# Reading an antibody interface through its replacements

An arginine stands out from a strand of the target, a large polyvalent protein associated domain-containing protein from Lachnospiraceae. Around it lie tyrosines, histidines and nonpolar side chains, and facing them is an antibody Fv. All structures here, and the direction of every binding change, are computed predictions that no measurement has confirmed.

Target: MITTEELKKVEGNYFEVLQTGAFAVTLRSKNTGHYWHLIEREYPTFRHFVIYHKHNDSDEYHTQGTACNLTEAVSGIKSHDEFQMNGRKKVWKGKGRI

Starting Fv: VH: EVQLVESGGGLVQPGGSLRLSCAASGFTIRFTIMHWVRQAPGKGLEWVGWISGVFGITDYADSVKGRFTISADTSKNTAYLQMNSLRAEDTAVYYCAREDFPKMYWGQGTLVTVSS VL: DIQMTQSPSSLSASVGDRVTITCRASQDIRMMLAWYQQKPGKAPKLLIYSASRLESGVPSRFSGSGSGTDFTLTISSLQPEDFATYYCQQDLDLDLTFGQGTKVEIK

Numbering is sequential along each chain, with no antibody scheme. Binder residues carry VH or VL, and residues without that label belong to the target.

The arginine is Arg41, which begins in a salt bridge with VH Glu99. The second VH binding loop covers Gln19, Ala24 and His37, while VL reaches Tyr43, Phe46 and His48. Each design is built on and compared with the reference, meaning the best design so far.

## Design 1: VH F55H

VH Phe55 rests against Gln19, Ala24 and His37, and histidine offers a smaller, more polar ring. With this replacement, interaction with the target is predicted to be less favoured. The variant has no reliable pose, so a cost for added polarity is only a guess. The starting Fv remains the reference.

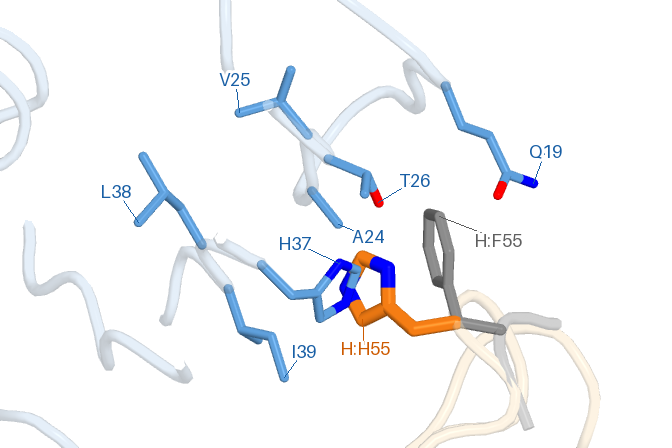
VH F55H is laid onto the earlier pose, with the old side chain gray, the new one orange and target residues, including Gln19, Ala24 and His37, blue. The close-ups each come from a single predicted structure, whose polar contacts are dashed; some don't hold up in repeat predictions, and the text doesn't count them.

## Design 2: VL M32A

VL Met32 touches Tyr43, Phe46 and His48, and alanine cuts it back to a methyl group. Predicted binding improves greatly, and this design becomes the reference.

VL Ala32 touches only Tyr43, but its neighbours adjust. The VL Asp91 backbone gains a hydrogen bond to Tyr43, VL Leu92 settles against that ring, and VL Leu94 reaches Ile39. Some contacts go, including that of VH Pro102 with Tyr43. Methionine probably crowds this aromatic patch, and removing it lets the third VL binding loop sit better.

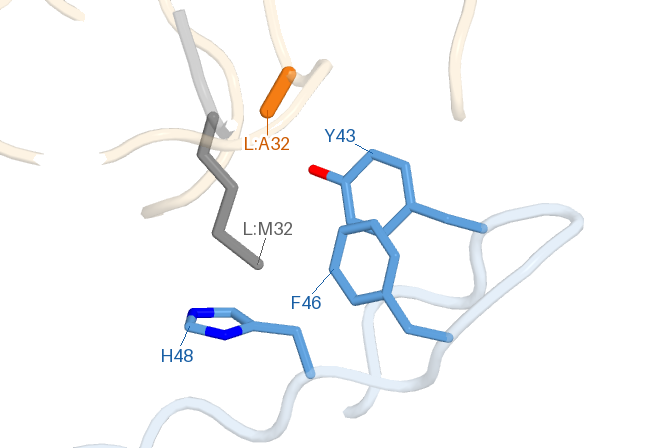
VL M32A is shown with Tyr43, Phe46 and His48.

## Design 3: VH F101A

VH Phe101 lies along Arg41, Glu42 and Tyr43, and alanine removes its ring. The variant's modelled grip is far looser than before, so the reference stands.

VH Ala101 only grazes Arg41. VL Ser50 gains contact with Pro44, but VL Asp91 loses a hydrogen bond to Tyr43 and VL Leu94 leaves Val50. The ring seems to provide a broad packing surface that a methyl group cannot match.

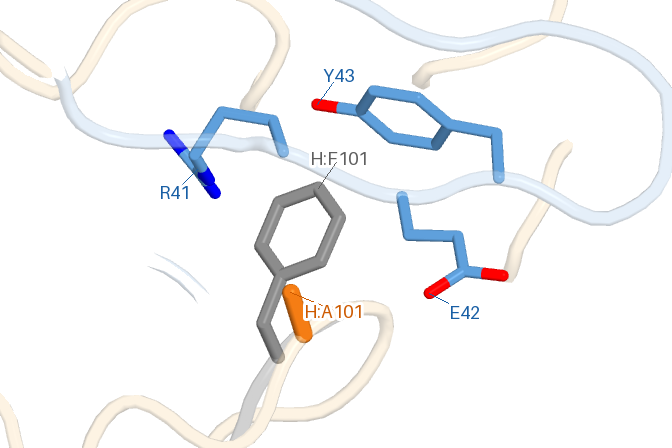
VH F101A is shown with Arg41, Glu42 and Tyr43.

## Design 4: VH F101S

The same ring over Arg41, Glu42 and Tyr43 now gives way to a small, polar serine. The computed call is far worse, and phenylalanine stays.

VH Ser101 hydrogen-bonds to the Glu42 backbone, and VH gains packing at Ile39 and Val25. Yet the same VL contacts with Tyr43 and Val50 disappear as with alanine. A new hydrogen bond apparently cannot repay the loss of the ring.

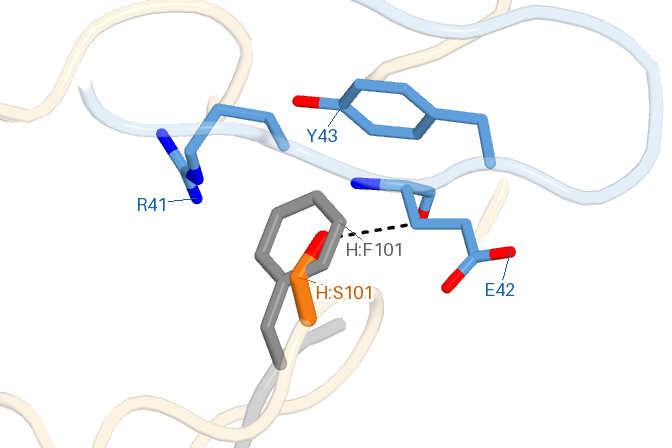
VH F101S appears beside Arg41, Glu42 and Tyr43.

## Design 5: VH E99Q

VH Glu99 forms the salt bridge with Arg41, and glutamine keeps its shape without its charge. The binder with E99Q is predicted to fall far short of the reference and is set aside. No dependable pose emerges, but so conservative a replacement points to the lost charge pairing as the likely cause.

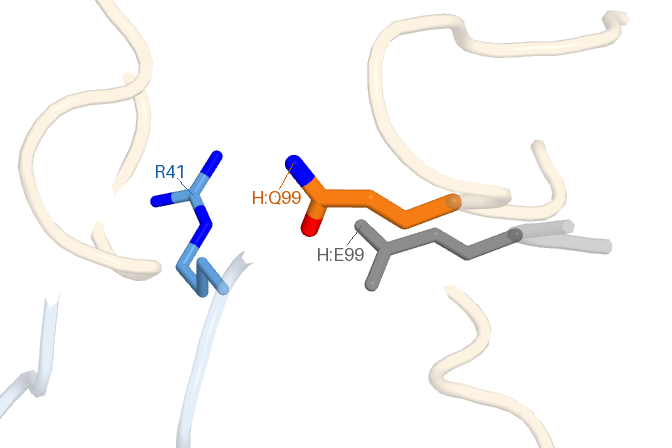
VH E99Q is shown with Arg41.

## Design 6: VH F55Y, VH I57S and VL D91Y

VH Phe55, against Gln19, Ala24 and His37, gains a hydroxyl. VH Ile57, against His37 and Tyr61, shrinks to serine. VL Asp91, hydrogen-bonded to Arg41 and Tyr43, becomes tyrosine. Predicted affinity is sharply down, and none of these is kept. The pose is uncertain, and this design alone cannot assign the loss to any one replacement.

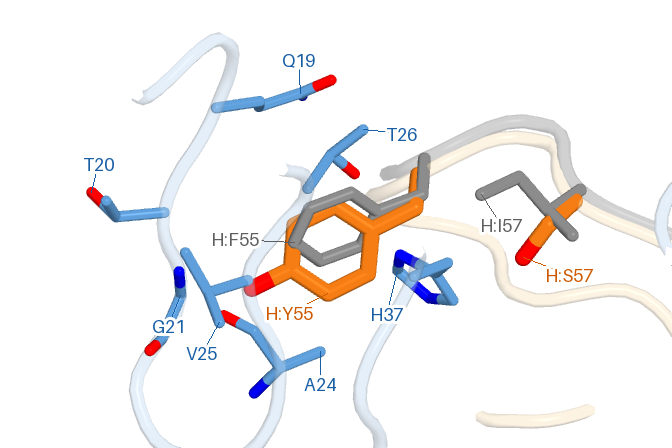
VH F55Y and VH I57S are laid onto the earlier pose near Gln19, Ala24 and His37.

## Design 7: VH F55K

Lysine puts a flexible, charged chain where VH Phe55 meets Gln19, Ala24 and His37. Interaction with the target is expected to be strongly disfavoured, and the reference holds. The variant cannot be placed with confidence. Plausibly, lysine both loses the flat packing face and brings a charge that is costly to shield from water.

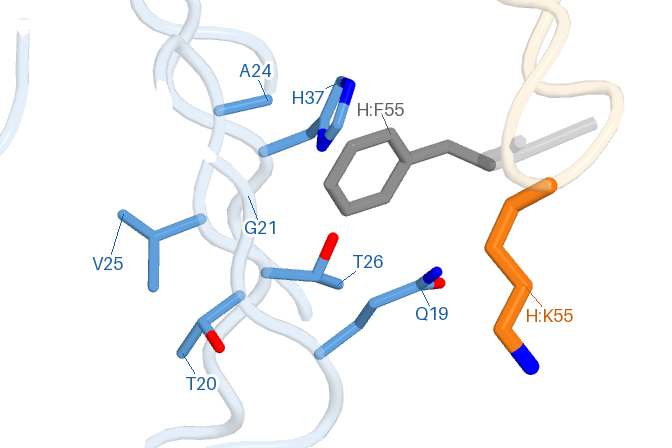
VH F55K is shown with target residues including Gln19, Ala24 and His37.

## Design 8: VH F55Y

This time tyrosine comes alone, adding a hydroxyl to the VH Phe55 ring beside Gln19, Ala24 and His37. Predicted binding suffers badly, so the replacement is dropped.

VH Tyr55 touches the same residues, and VL Leu94 even gains contact with Tyr52, so the contacts do not explain the loss. The site may accommodate a polar tip poorly. This replacement could be enough to account for design 6, though it does not clear the other two.

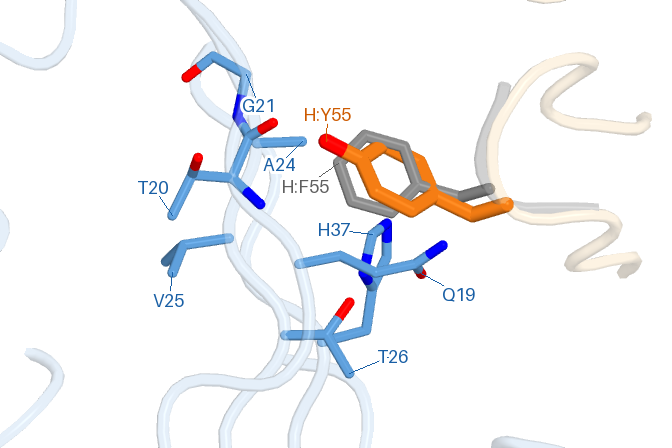
VH F55Y appears among Gln19, Gly21, Ala24 and His37.

## Design 9: VH I57K

VH Ile57 leans on His37 and Tyr61, and lysine trades its branched hydrocarbon for a longer, charged chain. The computed grip is much looser than before, and isoleucine stays. There is no trustworthy pose to inspect, although a compact nonpolar side chain may simply fit those rings better.

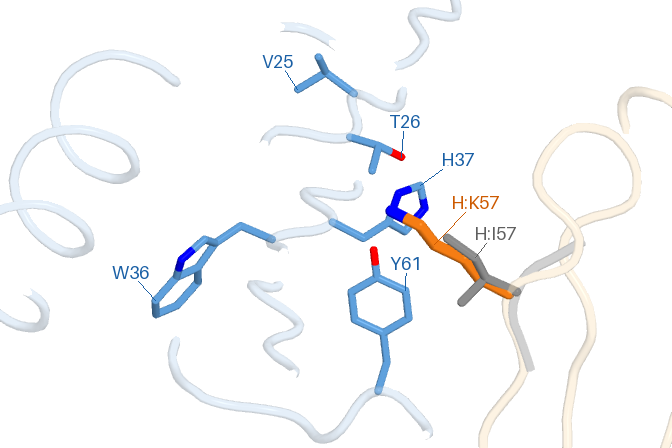
VH I57K is laid onto the earlier pose near His37 and Tyr61.

## Design 10: VL R30L

VL Arg30 lies against Phe46, and leucine makes it shorter and uncharged. The prediction comes out worse, leaving the reference unchanged.

VL Leu30 still touches Phe46, so the contacts offer no clear explanation. Arginine can interact favourably with aromatic rings while staying hydrated, which may suit this position.

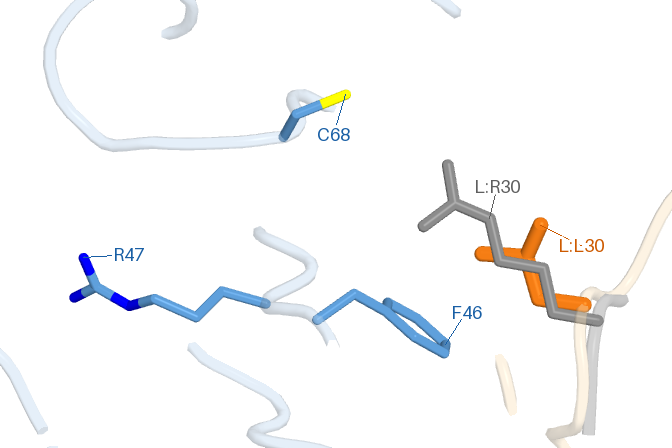
VL R30L is shown with Phe46, Arg47 and Cys68.

## Design 11: VH V54Y

VH Val54 hydrogen-bonds through its backbone to Gln19, and tyrosine gives it a much larger side chain. The binder with V54Y is predicted to outbind the reference and takes its place, carrying VL M32A along.

VH Tyr54 keeps the backbone bond and also rests against Gln19. The gain probably comes from covering surface that valine leaves unused.

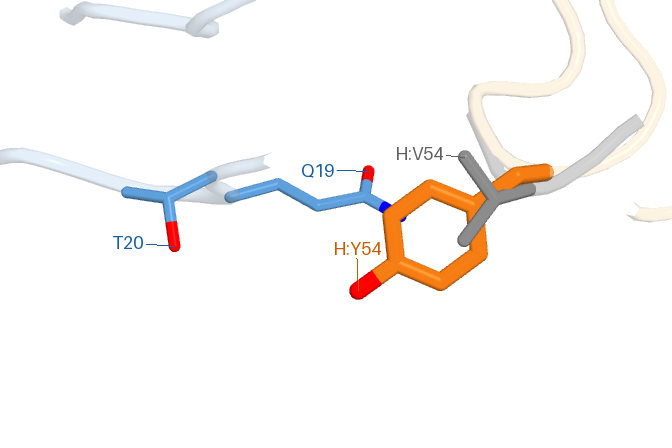
VH V54Y is shown with Gln19 and Thr20.

## Design 12: VH G53A, VL R53Y and VL L92Y

VH Gly53, which has no consistent target contact, becomes alanine. Tyrosines replace VL Arg53, which touches Pro44, and VL Leu92, which meets Tyr43, Phe46 and His48. Predicted affinity is up, and all three replacements enter the reference.

VH Ala53 still makes no lasting contact. VL Tyr53 stays on Pro44, now joined by VL Ser50. VL Tyr92 concentrates on His48, keeping the packing and backbone hydrogen bond there and adding a side-chain bond. A stiffer VH loop, a ring against proline or a better fit at His48 could each help, but their shares cannot be separated.

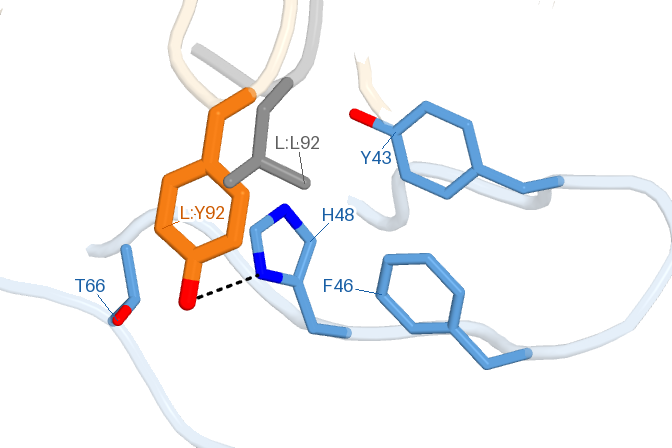
VL L92Y is shown with Tyr43, Phe46, His48 and Thr66.

## Design 13: VH F55Y, VH E99Q and VH F101S

In this reference, VH Phe55 touches Thr20, Gly21 and Val25 as well as Gln19, Ala24 and His37. It becomes tyrosine, while glutamine replaces VH Glu99 at Arg41 and serine replaces VH Phe101 along Arg41 to Tyr43. In this variant, the modelled interaction is heavily disfavoured, and nothing carries forward.

VH Tyr55 hydrogen-bonds to the backbones of Gly21 and Ala24, and VH Ser101 bonds to Arg41 and Glu42. VH Gln99 hardly reaches Arg41, which pairs with VL Asp91 instead, and VL loses contacts at Tyr43, His48 and Val50. Each replacement has already fared badly alone, and the new polar bonds seem unable to make up for the lost packing and original salt bridge.

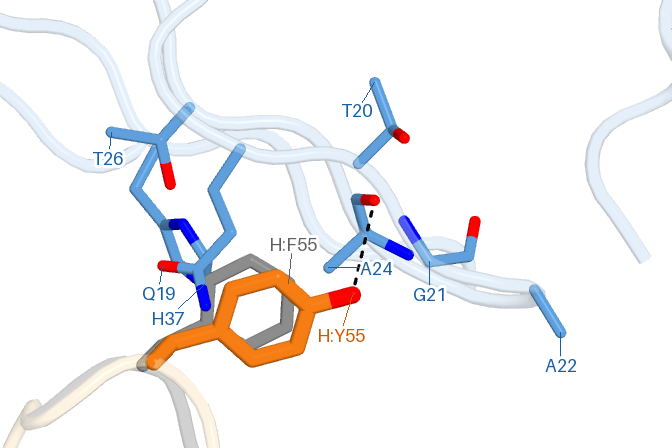
VH F55Y is shown with Gln19, Gly21, Ala24 and His37.

## Design 14: VH F55N, VL R30I and VL D93N

Asparagine replaces VH Phe55 in the patch around Ala24 and His37, isoleucine replaces VL Arg30 at Phe46, and another asparagine replaces VL Asp93 at Val50. Computed binding suffers greatly, and the reference stays. No pose is secure enough to interpret. Earlier designs cast suspicion on the first two replacements, but none of the three is tested alone.

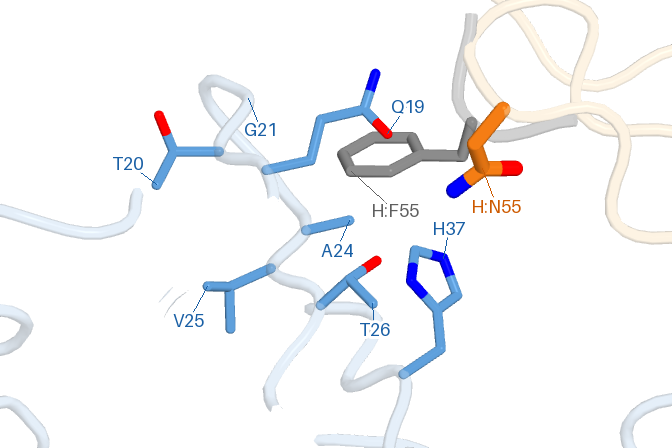
VH F55N is laid onto the earlier pose near Gln19, Ala24 and His37.

## Design 15: VH W50F

VH Trp50 spans Ile39 and Tyr52, and phenylalanine is a smaller aromatic. The predicted grip is about as tight as before, so the reference keeps tryptophan.

VH Phe50 holds Tyr52 but loses Ile39. VH Ile57 gains contact with Tyr52, while VH Tyr54 loses a hydrogen bond to the Thr20 backbone. These shifts may roughly cancel.

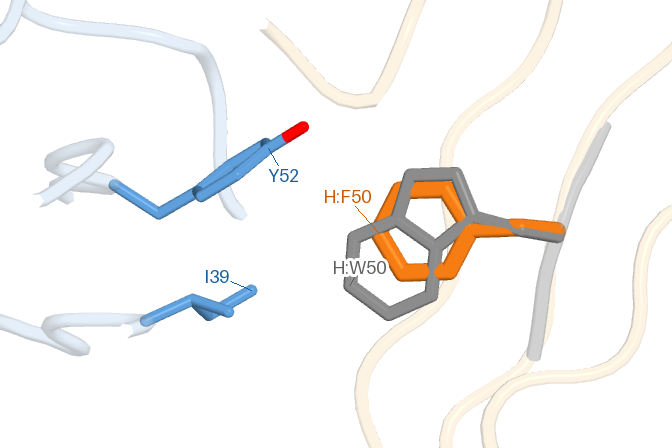
VH W50F is shown with Ile39 and Tyr52.

## Design 16: VL Y92F

VL Tyr92 rests on His48 and hydrogen-bonds to it through both backbone and side chain. Phenylalanine removes just the hydroxyl. The computed call is no real difference, and tyrosine stays.

VL Phe92 retains the packing and the backbone bond. The hydroxyl's bond therefore seems to add little, perhaps because water serves as an equally good partner, and it is unlikely to explain the gain in design 12.

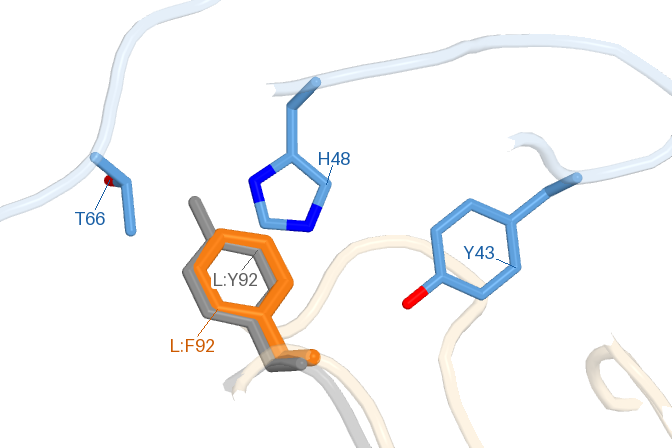
VL Y92F is shown with Tyr43, His48 and Thr66.

## Design 17: VH F55L

VH Phe55 covers Gln19 to Gly21, Ala24, Val25 and His37, and leucine keeps it nonpolar without the ring. The binder with F55L is predicted to underperform the reference and is not kept.

VH Leu55 touches Ala24, His37 and Ile39 but gives up Val25 and the stretch from Gln19 to Gly21. Elsewhere, packing is gained at Tyr52, while VL loses contacts at Arg41, His48 and Val50. Being nonpolar seems insufficient here without the ring's reach and flat shape.

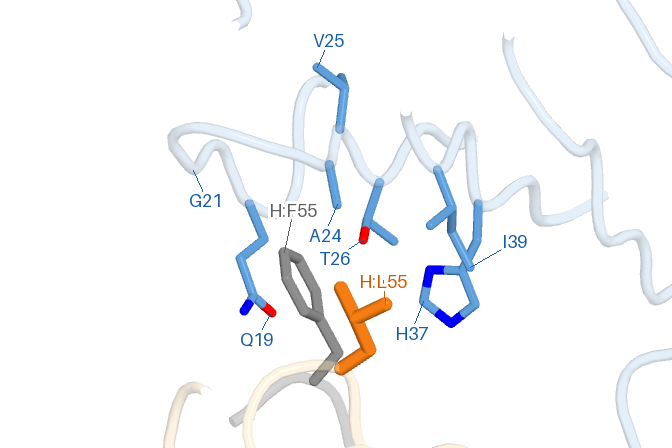
VH F55L is shown with Gln19, Ala24, His37 and Ile39.

## The resulting Fv

The best design overall is design 12, predicted to bind far better than the start. It carries VH G53A and V54Y with VL M32A, R53Y and L92Y, and its interface is modelled with confidence.

Final Fv: VH: EVQLVESGGGLVQPGGSLRLSCAASGFTIRFTIMHWVRQAPGKGLEWVGWISAYFGITDYADSVKGRFTISADTSKNTAYLQMNSLRAEDTAVYYCAREDFPKMYWGQGTLVTVSS VL: DIQMTQSPSSLSASVGDRVTITCRASQDIRMALAWYQQKPGKAPKLLIYSASYLESGVPSRFSGSGSGTDFTLTISSLQPEDFATYYCQQDYDLDLTFGQGTKVEIK

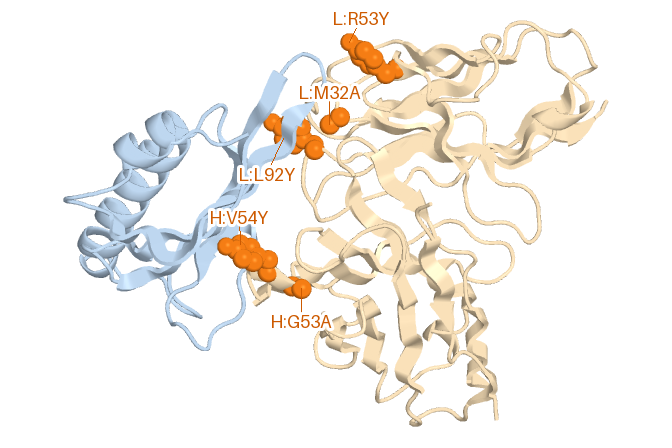
The whole final complex shows the target in pale blue and the binder in pale orange, with side chains that differ from the start as orange spheres.

## What this target wants from a binder

The predictions favour an interface carried by an acid and two phenylalanines: VH Glu99 paired with Arg41, VH Phe101 along Arg41 to Tyr43, and VH Phe55 in the patch around Ala24 and His37. Every alternative tried at VH position 55 lowers predicted binding, even tyrosine.

Around that core, they favour a small residue at VL position 32 beside Tyr43, tyrosine at VH position 54 against Gln19, isoleucine over lysine at VH position 57, and arginine over leucine at VL position 30. VH Ala53, VL Tyr53 and VL Tyr92 are supported only as a group. Phenylalanine serves about as well as the larger aromatics at VH position 50 and VL position 92.

The predictions argue against neutralising VH Glu99, crowding Tyr43 with a long side chain at VL position 32, or exchanging either central phenylalanine for something smaller or more polar, even when the exchange brings new hydrogen bonds.